# Nanobody swaps against a HicB-like antitoxin

The surface covered by this nanobody was a stretch of β-strands with neighbouring loops and a helical flank, where aromatic side chains lay among acidic ones. It belonged to a HicB-like antitoxin domain-containing protein from Bacillota.

Target sequence: MKKYFYPAIFSKEGEVYNVKFIDFDDVFTYGVGFDDAYYMAQDALYAMLPEYKDRLPKPTFNYMDIKVKDGDFITMVELDPVEHEKKMSSKTVNTTVTMPDWLKNLADMKGINFSKLLQESLKNELNLL

Starting nanobody (VHH, 116 residues): EVQLVESGGGLVQAGGSLRLFCAASGFTLSDYTVAWLRQAPGKRREWVALILPSGKAYYADSVKDRFTISRDNAKNTVSLQMNSLKPEDTAIYFCARSGRGVPTLWGQGTQVTVSS

Predicted structure:
Amino acid sequence: MKKYFYPAIFSKEGEVYNVKFIDFDDVFTYGVGFDDAYYMAQDALYAMLPEYKDRLPKPTFNYMDIKVKDGDFITMVELDPVEHEKKMSSKTVNTTVTMPDWLKNLADMKGINFSKLLQESLKNELNLL
Amino acid sequence: EVQLVESGGGLVQAGGSLRLFCAASGFTLSDYTVAWLRQAPGKRREWVALILPSGKAYYADSVKDRFTISRDNAKNTVSLQMNSLKPEDTAIYFCARSGRGVPTLWGQGTQVTVSS
């Protein structure tokens, strides 16, 4: 499966990065923190592939010659469509956890969904939004 | 048909307030990150505020403490409360939704004009 590489301008304002692709007129996005902004940049490219098909612009590989505002930077965004689709698709897997039986009994009495609570807690700990 | 429609723009005196609305049809808006952007004549479109699906909101420094973004899931809308408006806030305001592997969707924009 083909990988795609396009440079994008990242502009930080507070905790948010604005992302604009150099080679596309109206493909932009934004994310909270660099990692989220990079993921959202990959997502924006992924979303545009069906619309462009064989008409994708040539990447600006010499983007290092492009001047940007102080505090902005350009970096190459790598998109692997297969890996991106895997990240968007949730595959449920089993994980065994242990806890004191008194805690499990109380949680069961309250009708707590362990899988949902664990997933929410893990996302929070991993800074996933 | 999937679309966003902005409303609430108009003419206001400096120091005044306006509330903009972004209404979605054909999809559930709360599943997406929603941003407000603005474009003044002869200038580039700039980011103003965003709200995550979690409800957490973020603001550009130029509007922080004056603007508040919020979501009404029952009406499938996002709004932007704009207080203490300045002439430099004059622009066409757009809402946009992003993420989930679909192209960014925007509305047609609503004009906000702040007179001094």

Numbering runs sequentially along each chain rather than by an antibody scheme. All structures were computed, and every effect came from comparing predicted interfaces, not from measurement.

At the start, binder L37, T104 and W106 rested against target F28, while binder T33, A35, L50 and S98 gathered around target Y30. Each round made one swap in the baseline, the best binder up to that point.

## 1. G99H

Binder G99, in CDR3, only grazed target M40 and D43. Introducing G99H brought a decline in predicted binding, and the baseline stood. Histidine just brushed target M40, and the pose shifted, costing contacts with target F28 and Y30 despite gains elsewhere. In this version, the loop probably could not accommodate the ring.

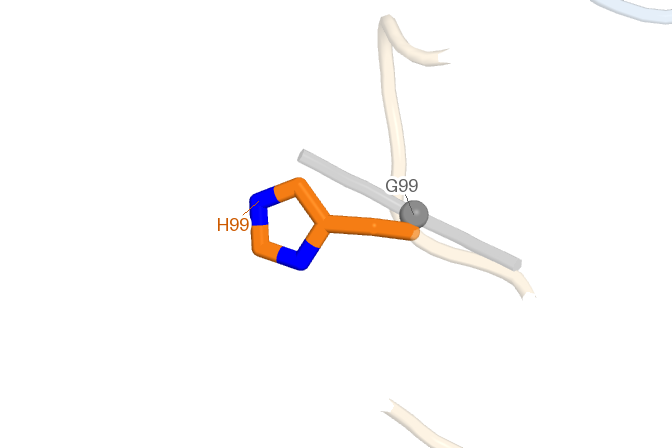
G99H with the old binder laid onto the new pose, old side chain gray and new one orange; target residues, blue in other close-ups, are too distant to draw. Dashes in these pictures mark polar contacts in a single prediction; the text follows the consensus of the predictions, so the two can differ.

## 2. L52H

Binder L52, in CDR2, had no consistent target contact. As for L52H, it was predicted to bind more loosely and was dropped. Histidine skimmed target V32 and D36, while binder W47 lost contact with target N18. The ring apparently offered too little in return.

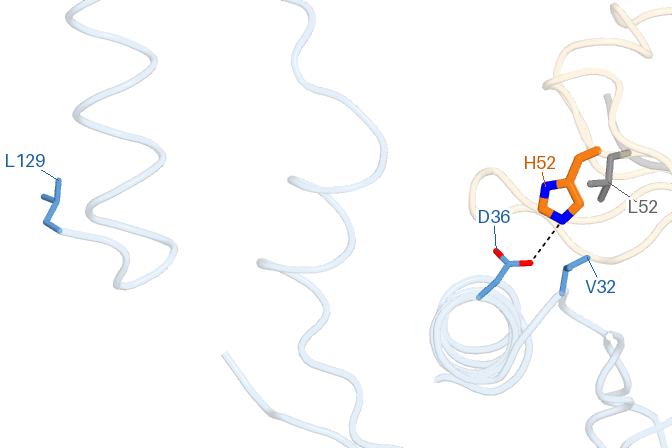
L52H with target V32, D36 and L129.

## 3. T33A

Binder T33, in CDR1, lay against target Y30. The computed binding call for T33A was an improvement, making it the new baseline. Alanine still touched target Y30, and target E15 gained a salt bridge from binder K56 and a hydrogen bond from binder Y58. The smaller side chain may have let CDR2 settle more favorably.

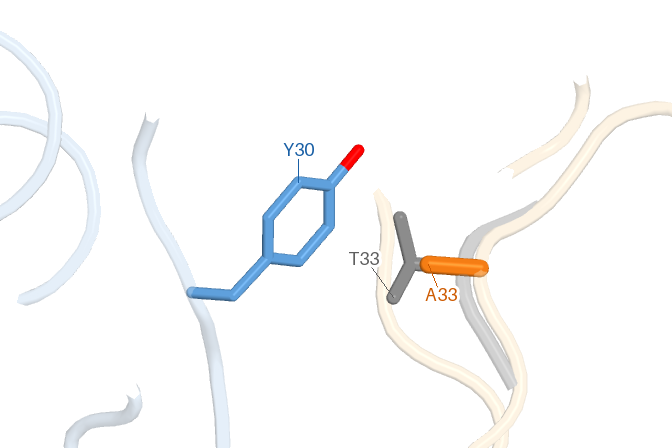
T33A with target Y30, the old binder laid onto the new pose.

## 4. P103K

Binder P103, in CDR3, rested on A47 of the target's helical flank. With P103K in place, the binder appeared to roughly match the baseline in predicted binding, so proline stayed. Lysine reached target A47, M48 and E51, forming a salt bridge with the last. That gain may only have offset the loss of proline's rigidity.

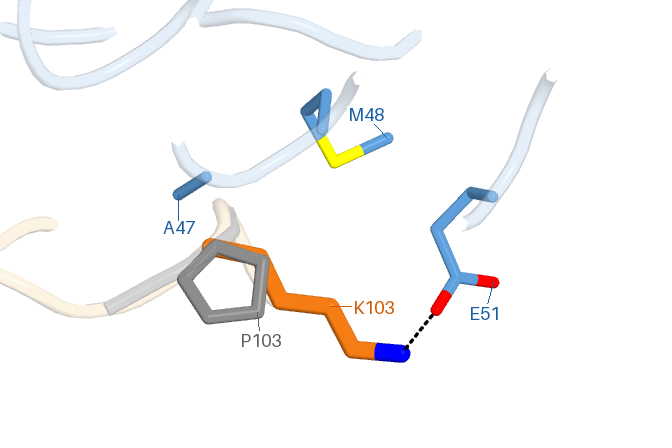
P103K with target A47, M48 and E51.

## 5. P103W

This round concerned P103W, again replacing the binder proline beside target A47. It hurt predicted binding badly and was discarded. No reliable pose emerged, so contacts could not explain the result, though tryptophan's bulk was a plausible cause.

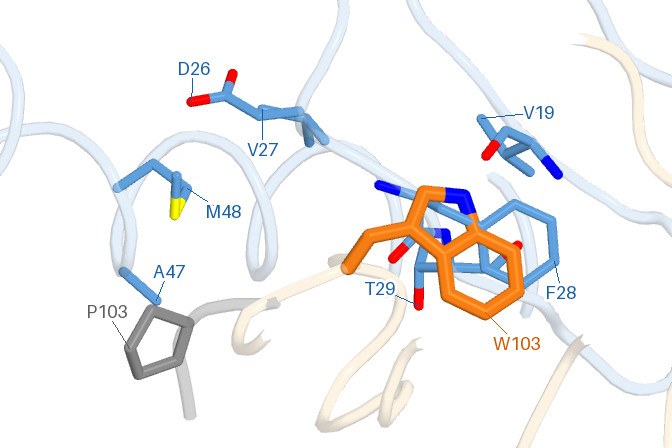
P103W laid onto the earlier pose, with target residues including F28, A47 and M48.

## 6. R100V

Binder R100, in CDR3, formed a salt bridge with target D36 and lay along target Y39 and M40. Introducing R100V lowered predicted binding, so arginine was retained. Valine kept only the contact with target M40, suggesting that arginine's reach and positive charge suited this acidic spot.

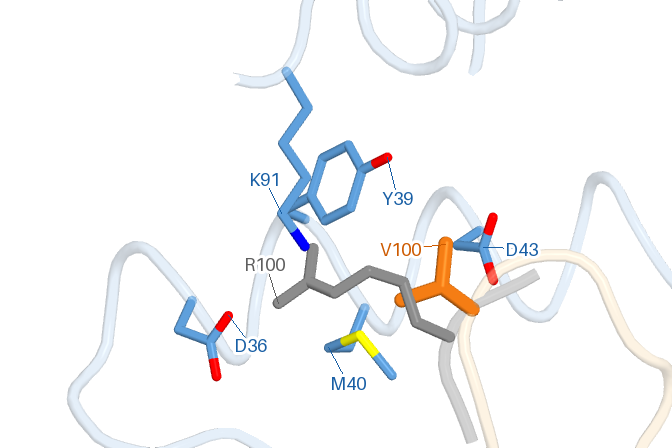
R100V with target residues including D36, Y39 and M40.

## 7. P103M

P103M replaced the binder proline that touched target A47. This binder was predicted to hold the target more loosely and was not kept. Methionine met target M48 and E51 instead, and binder Y58 lost its hydrogen bond to target E15. Like lysine it gave up rigidity, but it had no salt bridge that might compensate.

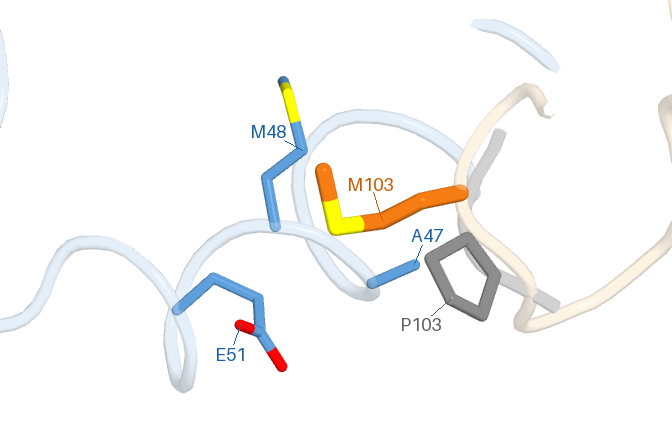
P103M with target A47, M48 and E51.

## 8. T104I

Binder T104, in CDR3, leaned on target F28 and hydrogen-bonded to its backbone. For T104I, the computed call was weaker binding, leaving the baseline unchanged. Isoleucine preserved the packing but not the hydrogen bond, and polar links to target E15, T29 and K69 also disappeared. Threonine's hydroxyl probably helped position the loop.

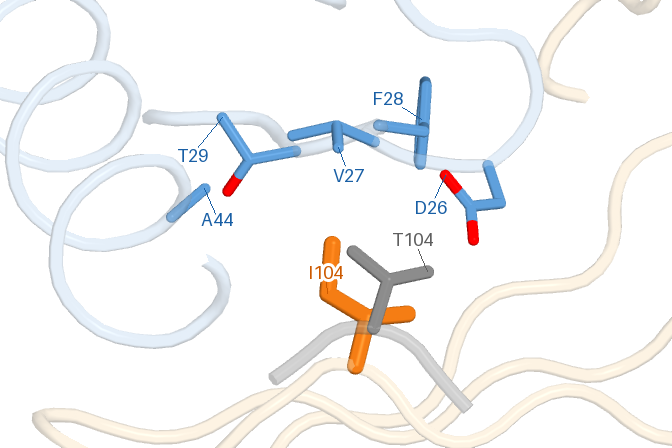
T104I with target residues including V27, F28 and T29.

## 9. G99R

Binder G99 still made only glancing contact with target M40 and D43. With G99R in place, predicted binding fell far below the baseline, and the swap was dropped. Arginine formed no salt bridge with target D43, and binder T104 lost its packing against target F28. The long side chain seemingly disturbed the loop without finding a partner.

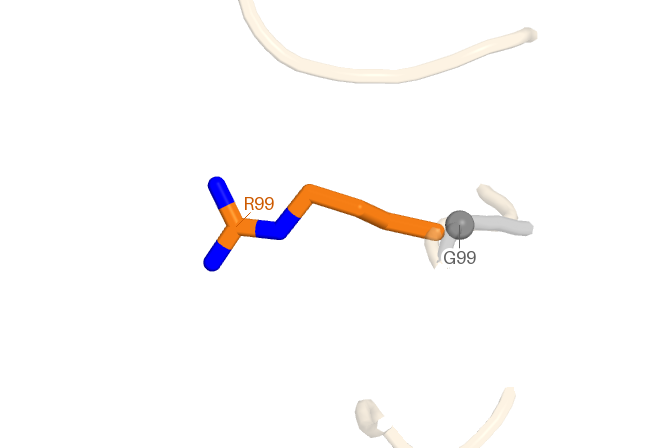
G99R, with no target residue close enough to draw.

## 10. S98E

Next came S98E, at a binder CDR3 serine that hydrogen-bonded to target T29. It hurt predicted binding severely and was rejected. Glutamate kept that bond and pressed against target T29 and Y30, while binder E46 lost its salt bridge to target K69. These contacts hardly explained so large a drop; burying negative charge near an acidic surface may have contributed.

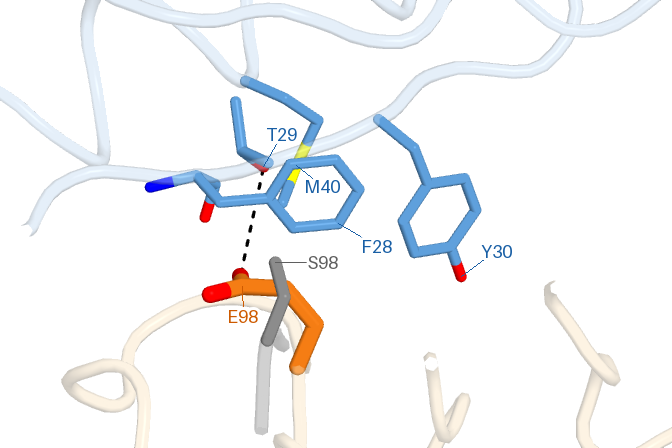
S98E with target F28, T29, Y30 and M40.

## 11. P103L

Binder P103 remained against target A47. Introducing P103L produced a steep decline in predicted binding, so proline stayed. The pose was too uncertain to interpret. Leucine, like tryptophan, branches nearer the backbone than is possible for the straight chains of lysine and methionine, and may have been harder to fit.

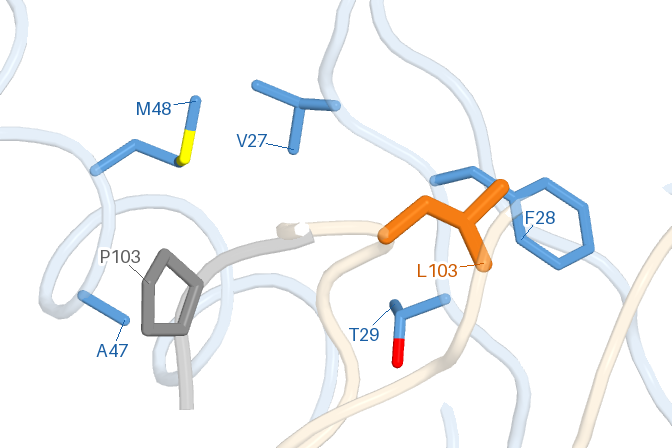
P103L laid onto the earlier pose, with target residues including F28, A47 and M48.

## 12. T104K

Binder T104 engaged target F28 through packing and a hydrogen bond to its backbone. As for T104K, it was predicted to bind far more loosely and was discarded. The binder could not be placed with confidence. A long, charged side chain was presumably a poor substitute for compact threonine and its hydroxyl.

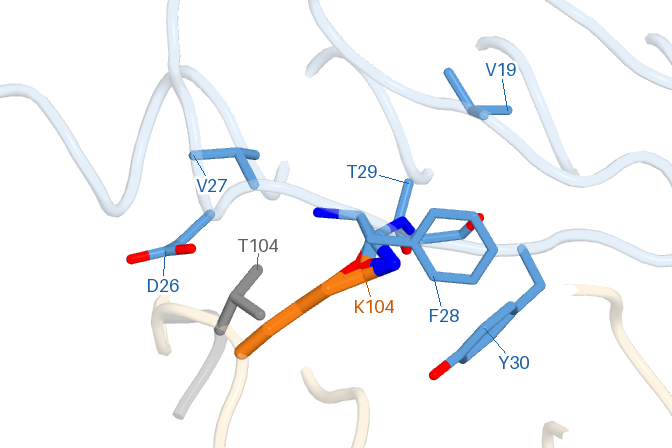
T104K with target residues including D26, F28 and Y30.

## 13. Y58S

Binder Y58, in CDR2, covered target E13, E15 and V16 and hydrogen-bonded to E15. The computed call on Y58S was weakened binding, and tyrosine was retained. Serine made no lasting target contact, probably because it was too short to supply either the ring's surface or a hydroxyl within reach.

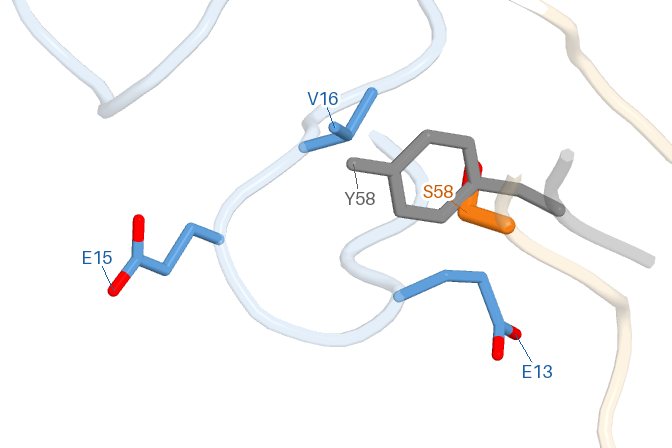
Y58S with target E13, E15 and V16.

## 14. G99S

Binder G99 sat at the fringe of target M40 and D43. With G99S in place, the binder was predicted to underperform the baseline, which stood. Serine engaged them no more closely, and although binder S98 gained contact with target Y30, interactions with target N18, F28 and A47 were lost. Even a small side chain seemed to unsettle this version of CDR3.

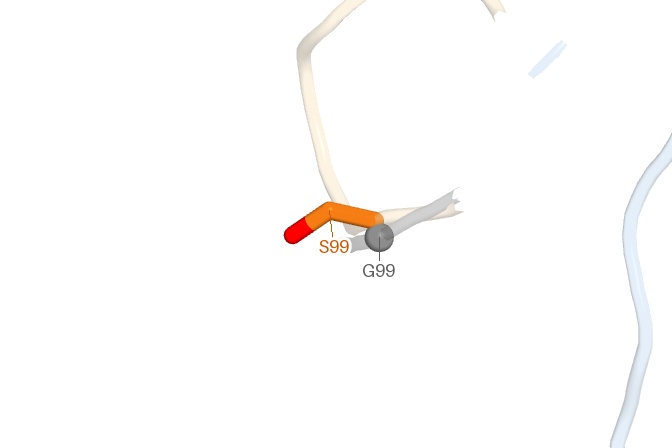
G99S, with no target residue close enough to draw.

## 15. S98P

This round turned to S98P, replacing the binder serine that hydrogen-bonded to target T29. It helped predicted binding and joined T33A in the baseline.

Proline gave up that bond but nestled against target F28, T29 and Y30. The backbone of binder G99 now hydrogen-bonded to target T29 and the backbone of target F28, and binder R100 bonded to the backbone of target Y30. The salt bridge to target K69 was lost. Proline's ring restricts the main chain, and it probably held CDR3 in a shape that paired with the target's strand.

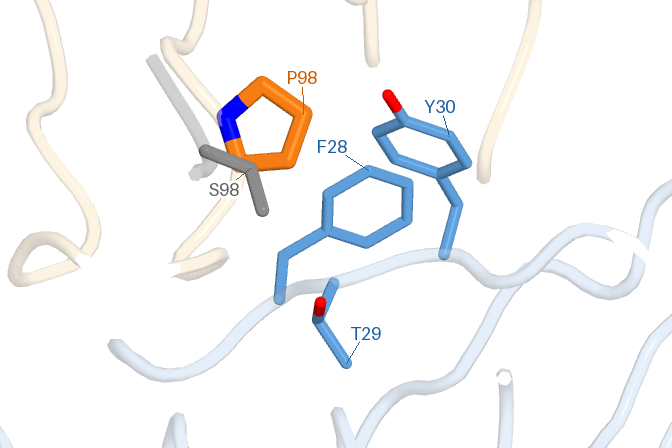
S98P with target F28, T29 and Y30.

## 16. G99H

Binder G99 now held target F28 and T29 through its backbone. Introducing G99H gave an improvement in predicted binding, and the swap entered the baseline.

Histidine kept both backbone bonds, fitted against target D43 and A44, and hydrogen-bonded to D43 and the backbone of A44. The salt bridge to target K69 returned, although binder G101 lost its bond to target D43 and binder P103 left target A47. The same swap had hurt in round 1, before T33A and S98P. The adjacent proline was the likelier reason for the reversal, but no variant separated the two.

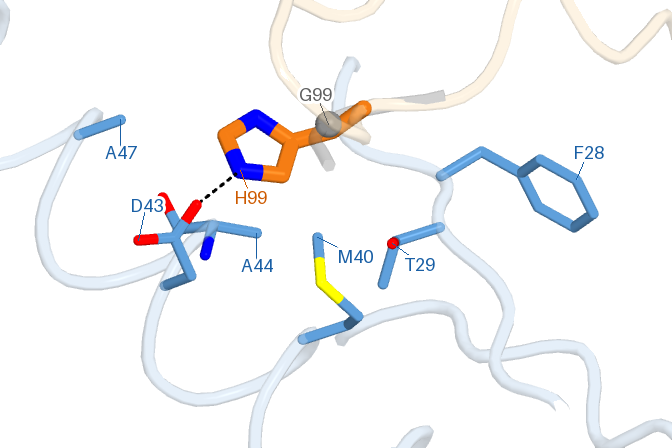
G99H with target residues including F28, T29, D43 and A44.

## 17. L52Y

Binder L52 by now rested against target Y30. On this binder, L52Y was predicted to loosen binding greatly and was not kept. Tyrosine touched target Y30 and V32, but binder Y58 lost both its packing and its hydrogen bond with target E15. As with histidine here, a ring may have displaced more useful contacts nearby.

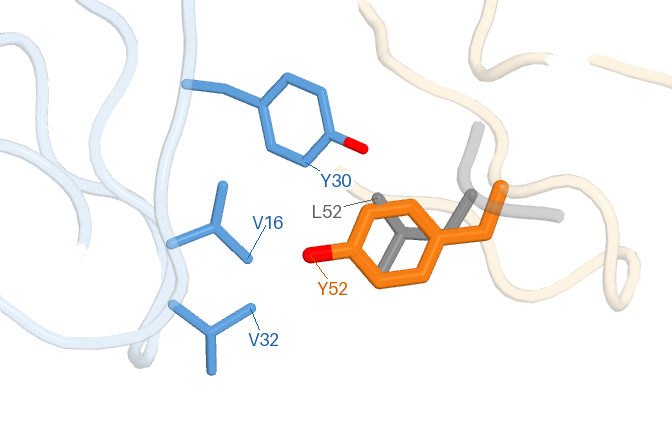
L52Y with target V16, Y30 and V32.

## The resulting design and what the target favored

The best design carried T33A, S98P and G99H. Its interface was modelled with confidence, and its predicted binding was far better than that of the starting nanobody.

Final sequence: EVQLVESGGGLVQAGGSLRLFCAASGFTLSDYAVAWLRQAPGKRREWVALILPSGKAYYADSVKDRFTISRDNAKNTVSLQMNSLKPEDTAIYFCARPHRGVPTLWGQGTQVTVSS

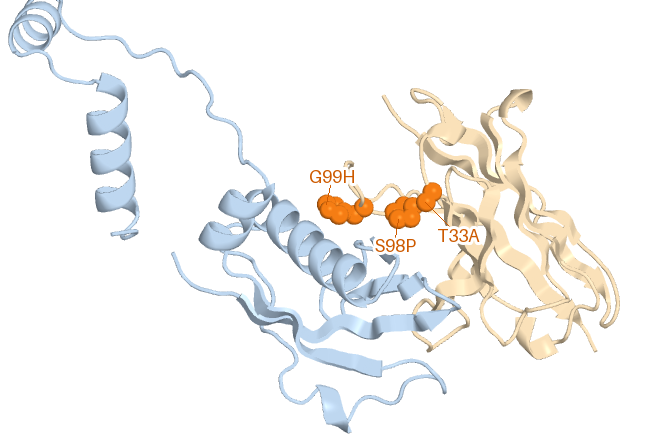
The whole final complex, target pale blue and binder pale orange, with side chains that differ from the start as orange spheres.

The predictions favored a binder that enclosed the target's aromatic pair. Binder A35, L37, W47, T104 and W106 covered target F28, binder A33, L50 and L52 covered target Y30, and binder P98 touched both. Around that core, binder K56, K64 and R100 supplied positive charges for target E15, E13 and D36 respectively.

In CDR3, the favored arrangement was a rigid proline at 98, a histidine at 99 reaching target D43, a long cation at 100 and threonine's hydroxyl at 104. Proline suited binder position 103, where only lysine matched it among the swaps tried. Elsewhere on the binder, the predictions preferred a small side chain at 33, leucine at 52 and tyrosine at 58.

They argued against rings at binder position 52, glutamate at 98, large hydrophobic residues at 103, isoleucine or lysine at 104, and shortening 58 or 100. Every side chain tried at 99 was disfavored while 98 was serine, so a rejected swap can be worth retesting once its neighbours have changed.